Client: What is the target, and how does the starting design sit on it?

Consultant: The target is the major tail protein of an unclassified Ackermannviridae phage, possibly just one domain of it.

Target sequence: MTTITQLRNIETSATIVINAEDSKLAQFRNATLEGFTGGQTSFRNMLNGKTASVKGWVLEEIEEVKVLKVAEFNAVAILEDINVDVIKEAKTETYGTVVGQYGRTQINPLQNGKFSIMFFPKKDVDAQAVCDLVGRGDVKAQYTKMGKVTRTELNELLANLA

The starting design is an 80-residue minibinder: SSAALARIYIPKMAEFAEDVVNADEEERKFYVLGFREYFDENAEEIEDEEARQQFRNMVDEVVTALKKKEDYDTILEIMQ

The predicted pose of the binder on its target:
Amino acid sequence: MTTITQLRNIETSATIVINAEDSKLAQFRNATLEGFTGGQTSFRNMLNGKTASVKGWVLEEIEEVKVLKVAEFNAVAILEDINVDVIKEAKTETYGTVVGQYGRTQINPLQNGKFSIMFFPKKDVDAQAVCDLVGRGDVKAQYTKMGKVTRTELNELLANLA
Amino acid sequence: SSAALARIYIPKMAEFAEDVVNADEEERKFYVLGFREYFDENAEEIEDEEARQQFRNMVDEVVTALKKKEDYDTILEIMQ
């Protein structure tokens, strides 16, 4: 599992990526250019694990997959690829909607490539019967939780709900 | 009427709000959107205009608290 080493400022949430292939001096000089406010000795001590934080900056290792997925995530493109109506409430609140014979399905794209599904049955629709048909779901008074699904599971789900 | 609101809609809001509070961080924002859309639609079915507006105001206040990540007890207090 590949990780990325970075500094994060706990007050500002700013981040500085540390390139492990650079010399320690180059790493420090680049960090200073990007806003690190500590000195060279405290920087080195933080990288060596001797110091937990320096002037609000902390060292952390994060999984490269998570960082890459955030950088490549495009909810609009994902939802358009599955050919559902796209609702864009805000920058980070983009979801899909499909109205079918049994009700409305809300399709929430997740950064890991899966989808979180909420189903809102039409009046007089037996929600439990719909769950039995699609093989999943937890019926609530107001909606049905259909859980987190893969792209393949979503295609099957929508075909049955169409 | 206000009695019907308390008996029918408030328990539904409390149940849905609990799901929102317990949702993981990535799902939470979508559950808030689903919450608002569902209860705004149900508000259309309230014939008494004053009761309807009272309900819409409560939904707005609950949605605001959910977006601020208030704890469940604080959210329940809004519905009282």

All structures and binding outcomes here are computed, not measured. Two binder helices lie against the target's strands and neighbouring loops. Helix 1 meets target Lys140, Gln142 and Tyr143, while helix 2 runs across the strands, touching target Tyr95, Arg104, Ser116 and Met118, among others.

Client: Does binding get worse or better with glutamate 26 to lysine?

Consultant: Worse, most likely. The binder's Glu26, in helix 2, rests against target Leu110 and hydrogen-bonds to the backbone of Gln111. With lysine, no reliable placement emerges. A positive charge may be unwelcome so near target Lys148.

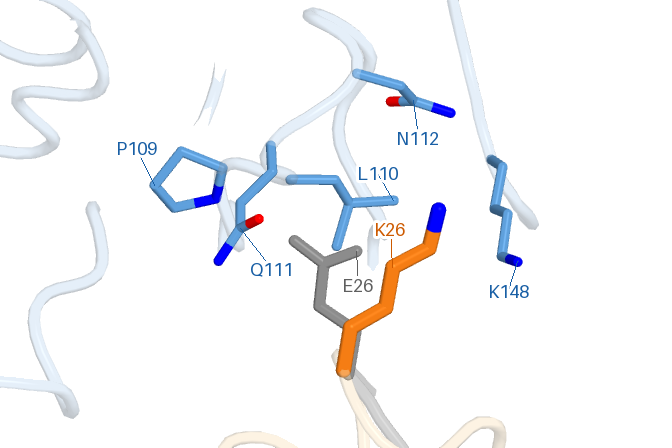
Glutamate 26 to lysine, overlaid on the earlier pose near target Leu110, Gln111 and Lys148, with the old side chain gray, the new one orange and target residues blue. Dashes in these pictures mark polar contacts in a single prediction; a bond that most other predictions lack is treated as absent in the text.

Client: What is the expected effect of tyrosine 31 to isoleucine?

Consultant: It is expected to diminish binding greatly. Tyr31, also in helix 2, lies against target Met118 and Lys145, and the variant has no dependable pose. A short, branched side chain probably cannot cover the same surface as the ring.

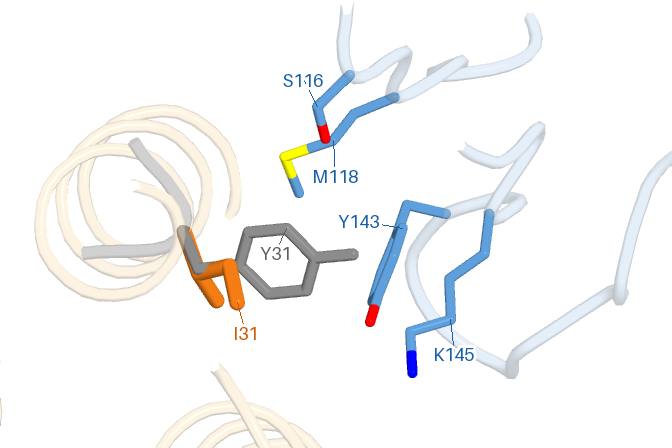
Tyrosine 31 to isoleucine, overlaid on the earlier pose beside target Met118, Tyr143 and Lys145.

Client: Should glutamate 27 to aspartate go into the affinity-maturation round?

Consultant: Yes; it is predicted to boost binding, and joins the best design so far. Glu27, in helix 2, hydrogen-bonds to target Ser116 and leans on Lys148. Aspartate keeps that bond, adds one to target Asn108 and forms a salt bridge with Lys148. The binder's Phe30 also gains packing against target Gln106, Ile107 and Ser116, though a few contacts elsewhere go. The shorter acid seems to fit this polar spot more closely.

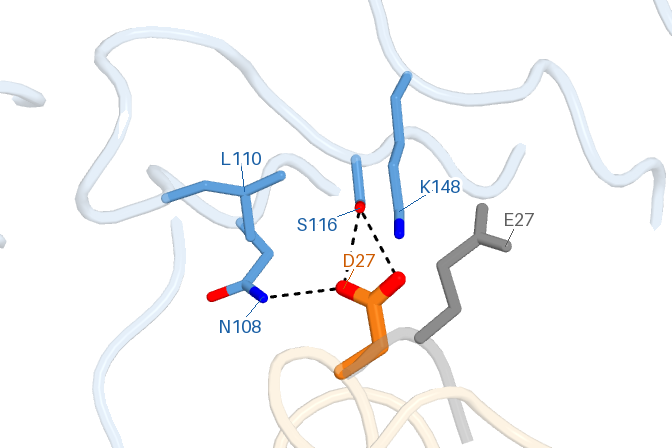
Glutamate 27 to aspartate, with target Asn108, Ser116 and Lys148.

Client: Estimate whether aspartate 27 to glycine improves, impairs or maintains binding.

Consultant: It likely impairs binding severely, leaving the placement uncertain. Glycine has no side chain to offer target Asn108, Ser116 or Lys148, and its flexibility may also loosen the helix.

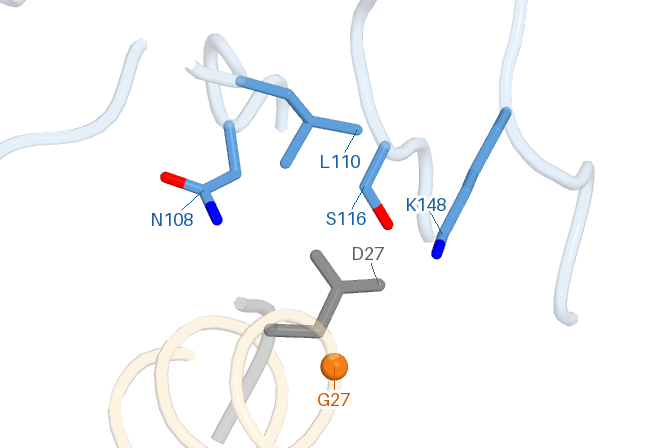
Aspartate 27 to glycine, with target Asn108, Ser116 and Lys148.

Client: Is binding worse or better with glutamine 54 to alanine?

Consultant: Most likely neither, so the edit is left out. This position in helix 3 makes no lasting contact with the target as either residue.

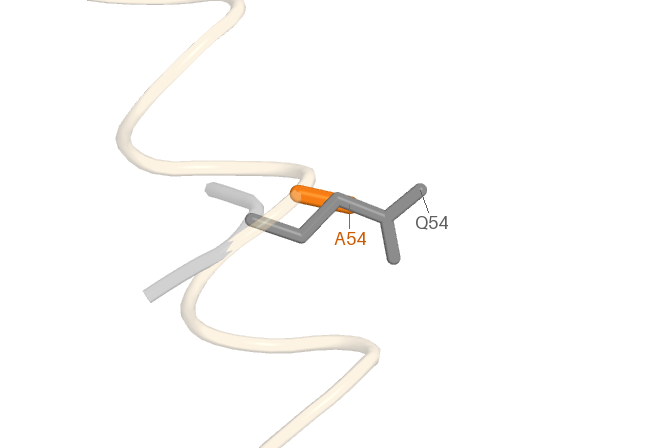
Glutamine 54 to alanine, with no target residue close enough to draw.

Client: What should I expect from glutamate 26 to asparagine?

Consultant: Weaker predicted binding. In the best design so far, Glu26 touches target Leu110 and pairs with Lys148. Asparagine is shorter and neutral, and yields no trustworthy pose, suggesting that polarity alone is not enough.

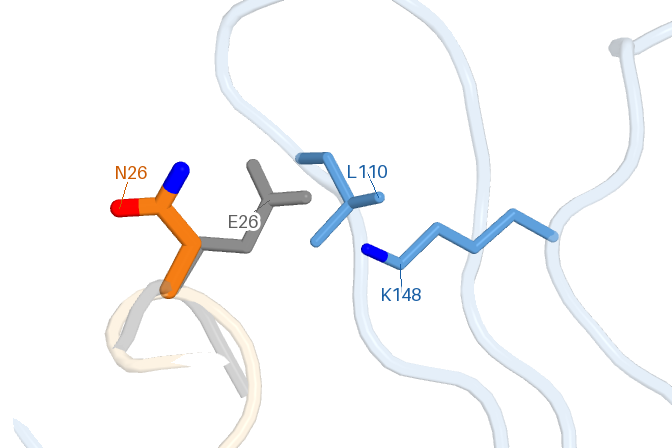
Asparagine replacing glutamate 26, overlaid on the earlier pose by target Leu110 and Lys148.

Client: Should glutamate 26 to histidine, together with tyrosine 31 to leucine, go into the round?

Consultant: No; the pair is predicted to undermine binding badly, and the docking becomes uncertain. It removes both the acid facing target Lys148 and the ring lying on target Met118 and Tyr143. Either loss could matter, and their shares cannot be separated.

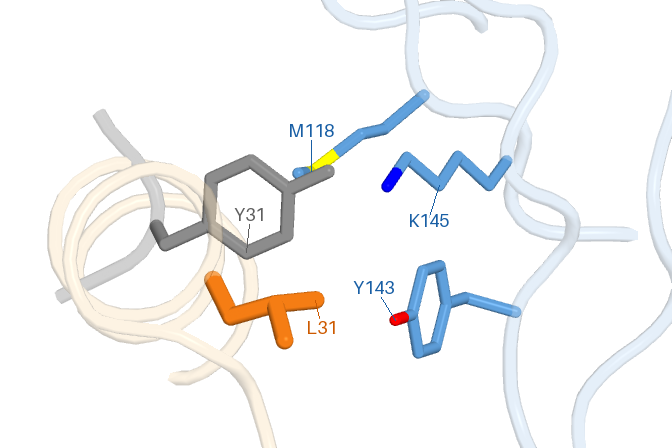
Tyrosine 31 to leucine, with target Met118, Tyr143 and Lys145.

Client: What is your estimate for aspartate 19 to phenylalanine?

Consultant: It likely impairs binding heavily. Asp19, in helix 1, makes a salt bridge with target Lys140 and a hydrogen bond to Tyr143. A bulky, nonpolar ring can make neither, which may be why no convincing complex appears.

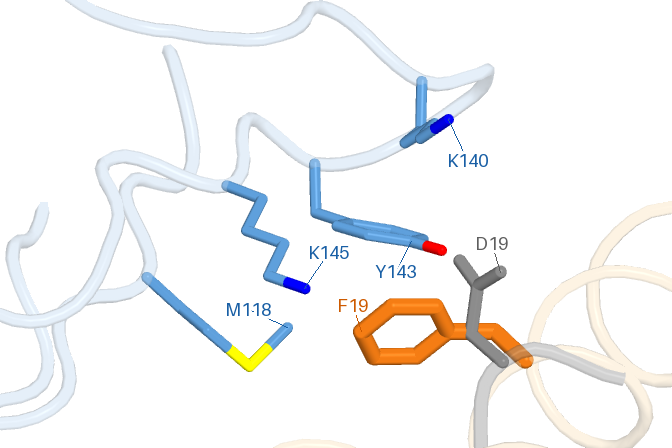
Aspartate 19 to phenylalanine, with target Lys140 and Tyr143.

Client: Does glutamate 26 to isoleucine make binding worse or better?

Consultant: Worse, most likely, with no settled pose. Isoleucine could in principle pack against target Leu110, but it cannot pair with Lys148. Positive, neutral polar and hydrophobic replacements all fall short, which points to the acid itself.

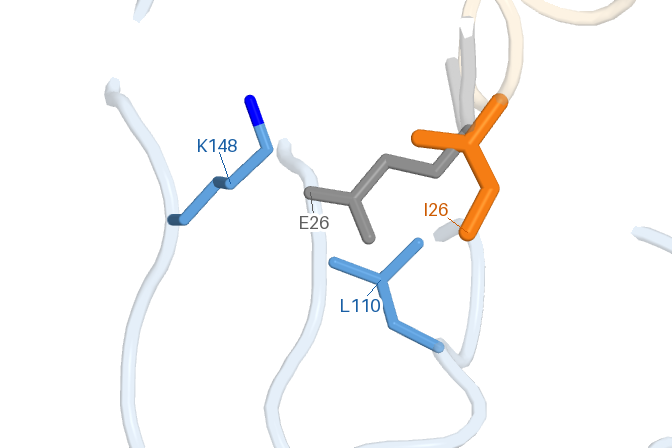
Glutamate 26 to isoleucine, with target Leu110 and Lys148.

Client: What is the expected effect of lysine 68 to asparagine?

Consultant: It is expected to enhance binding, and is carried forward with Asp27. Neither residue at this helix 3 position touches the target consistently. The binder's Glu37 gains packing against target Arg104, but the contacts do not really explain the improvement.

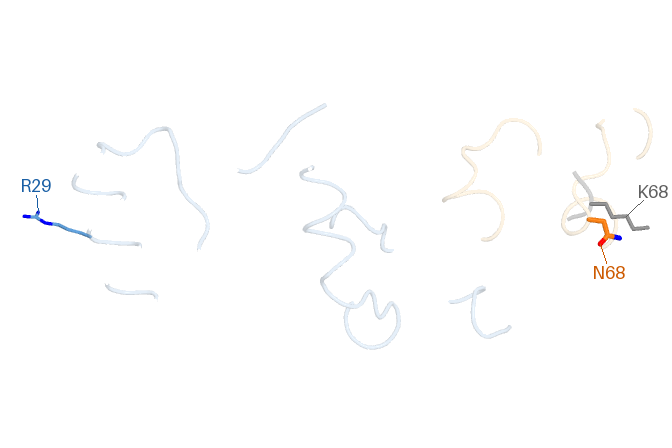
Lysine 68 to asparagine, with target Arg29.

Client: Should phenylalanine 30 to arginine go into the round?

Consultant: No; predicted binding falls sharply, and the binder finds no clear seat. Phe30, in helix 2, nestles among target Tyr95, Gln106, Ile107, Asn108, Ser116 and Met118. Arginine would probably put a charge into an enclosed space suited to a flat, nonpolar ring.

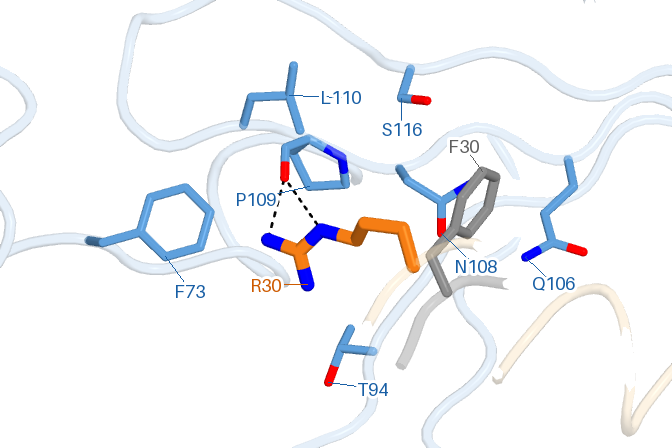
Phenylalanine 30 to arginine, with target Gln106, Asn108 and Ser116.

Client: Estimate the effect of aspartate 27 to tyrosine with phenylalanine 30 to methionine.

Consultant: Together they likely impair binding greatly, with no credible pose. Tyrosine may be too large where Asp27 bonds to target Asn108 and Ser116, and flexible methionine may fill the neighbouring space less well than Phe30. Neither edit can be singled out.

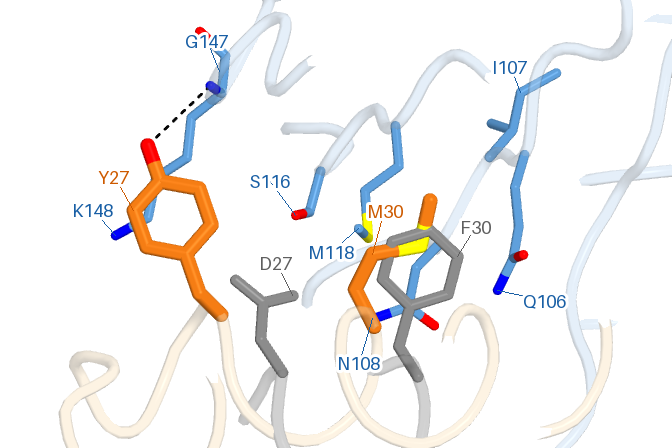
Aspartate 27 to tyrosine and phenylalanine 30 to methionine, with target Asn108, Ser116 and Met118.

Client: Is binding worse or better with aspartate 19 to tyrosine?

Consultant: Much worse, most likely, and the placement is doubtful. Tyrosine's hydroxyl can hydrogen-bond, but it sits far beyond where Asp19 meets target Lys140 and Tyr143. As with phenylalanine, added bulk and lost charge are plausible causes.

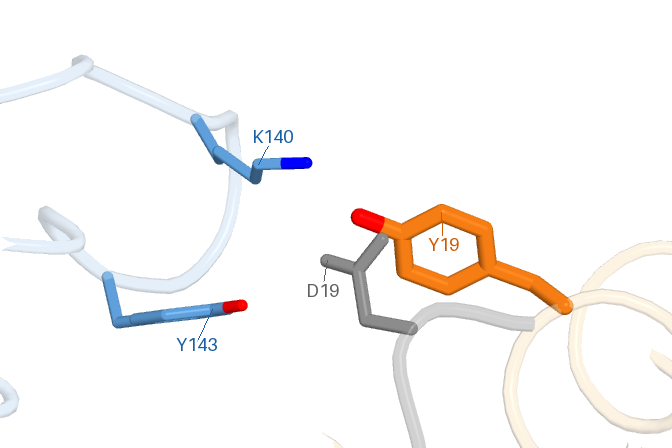
Aspartate 19 to tyrosine, overlaid on the earlier pose by target Lys140 and Tyr143.

Client: What should I expect from glutamate 26 to arginine plus glutamate 37 to aspartate?

Consultant: A large drop in predicted binding, without a reliable pose. Glu26 here contacts target Leu110 and Gln111, while Glu37, further along helix 2, bonds to target Tyr95 and pairs with Arg104. Arginine repeats the charge reversal seen with lysine, and aspartate may not reach those partners, but neither effect is isolated.

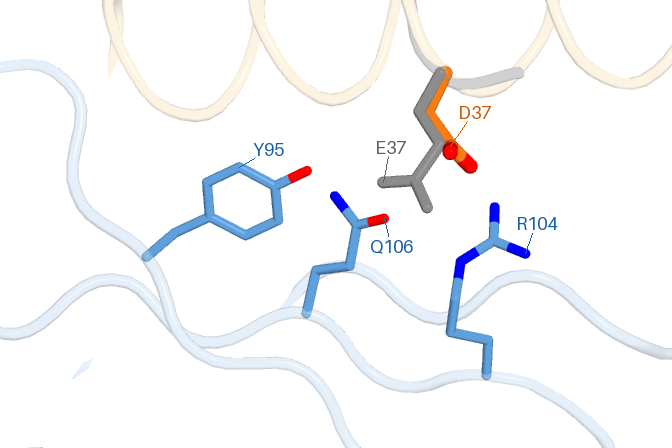
Glutamate 37 to aspartate, overlaid on the earlier pose near target Tyr95, Arg104 and Gln106.

Client: Should glutamate 25 to arginine and leucine 33 to histidine go into the round together?

Consultant: Yes; the pair is predicted to boost binding, and both helix 2 edits join the best design so far. Position 25 has no persistent target contact before or after. Leu33 lies against target Glu89, Glu93 and Tyr95; histidine packs against Ile87, Glu89 and Tyr95 and hydrogen-bonds to Glu89 and Gln106. Nearby, the binder's Phe30 gains a backbone bond to target Tyr95, while Glu37 loses its bond to that residue. A polar ring plausibly suits this partly polar patch, though the credit belongs to the pair.

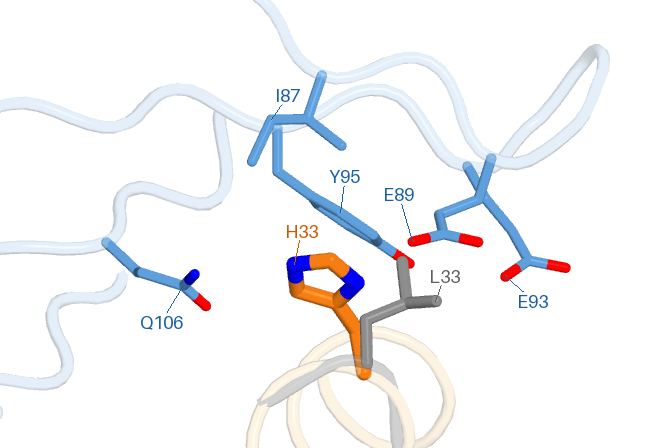
Leucine 33 to histidine, with target Ile87, Glu89, Tyr95 and Gln106.

Client: Does isoleucine 10 to threonine improve, impair or maintain binding?

Consultant: It likely impairs binding. Neither residue at this helix 1 position stays in touch with the target, so the contacts give no explanation. A more polar residue might weaken the binder's own fold.

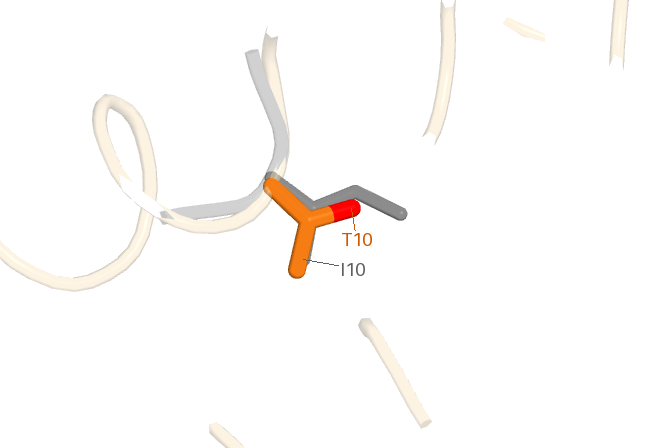
Isoleucine 10 to threonine, with no target residue within drawing range.

Client: Does binding get worse or better with tyrosine 31 to arginine?

Consultant: Far worse, most likely, with no well-defined pose. Tyr31 now rests on target Met118, Tyr143 and Lys145. Arginine has length, but brings a positive charge near that lysine and, like isoleucine, lacks the aromatic ring this patch seems to favor.

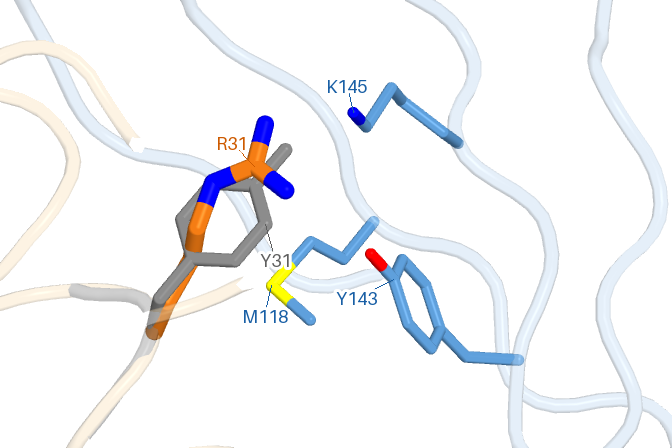
Tyrosine 31 to arginine, overlaid on the earlier pose beside target Met118, Tyr143 and Lys145.

Client: What is the expected effect of glutamate 37 to tyrosine?

Consultant: It is expected to enhance binding, and is kept. Glu37 pairs with target Arg104 and bonds to Gln106, but also sits close to the like-charged Glu89. Tyrosine instead packs against target Arg104 and Phe120, and the binder's Phe30 gains contact with target Ile117. Broader packing and relief from repulsion apparently outweigh the lost salt bridge.

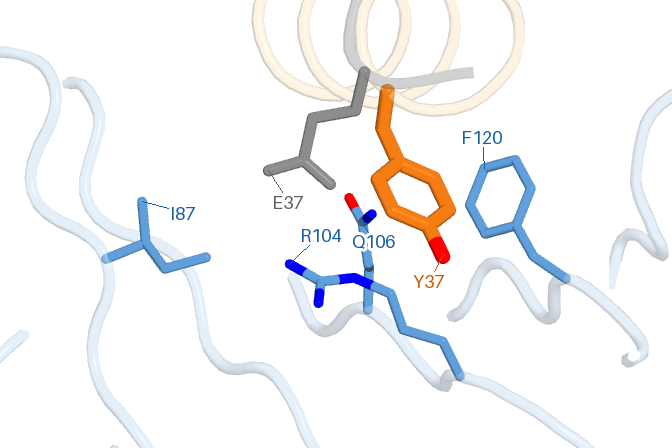
Glutamate 37 to tyrosine, with target Arg104, Gln106 and Phe120.

Client: Which design is best overall?

Consultant: The one carrying Arg25, Asp27, His33, Tyr37 and Asn68. It is predicted to bind far better than the start, with a confidently modelled interface.

Its sequence: SSAALARIYIPKMAEFAEDVVNADREDRKFYVHGFRYYFDENAEEIEDEEARQQFRNMVDEVVTALKNKEDYDTILEIMQ

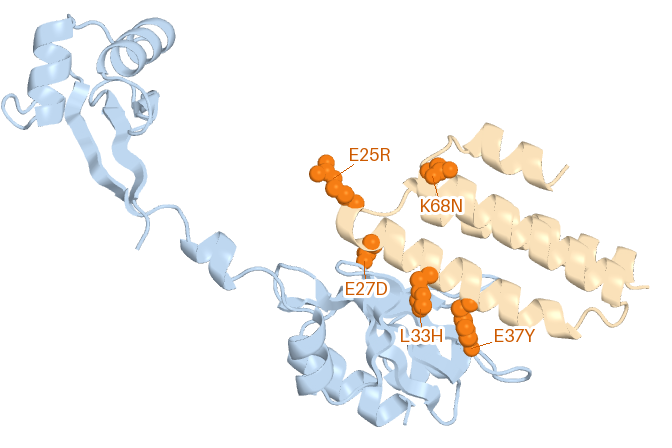
The whole final complex, with the target pale blue, the binder pale orange and side chains that differ from the start as orange spheres.

Client: What does this target want from a binder?

Consultant: The predictions favor aromatic rings along helix 2: Phe30 among target Tyr95, Ile107 and Met118, Tyr31 on target Met118 and Tyr143, and Tyr37 against target Arg104 and Phe120. They also favor precisely placed acids: Asp19 for target Lys140 and Tyr143, Glu26 beside target Leu110 and Gln111, and the short Asp27 for target Asn108 and Ser116. The binder's His33 looks well matched to target Glu89 and Gln106, though it is only seen alongside Arg25.

They argue against rings at binder position 19, giving up the acid at 26 or 27, arginine at 30 or 31, and trimming Tyr31 to a branched side chain. Away from the interface, they favor keeping Ile10 and adopting Asn68, for reasons the contacts leave open.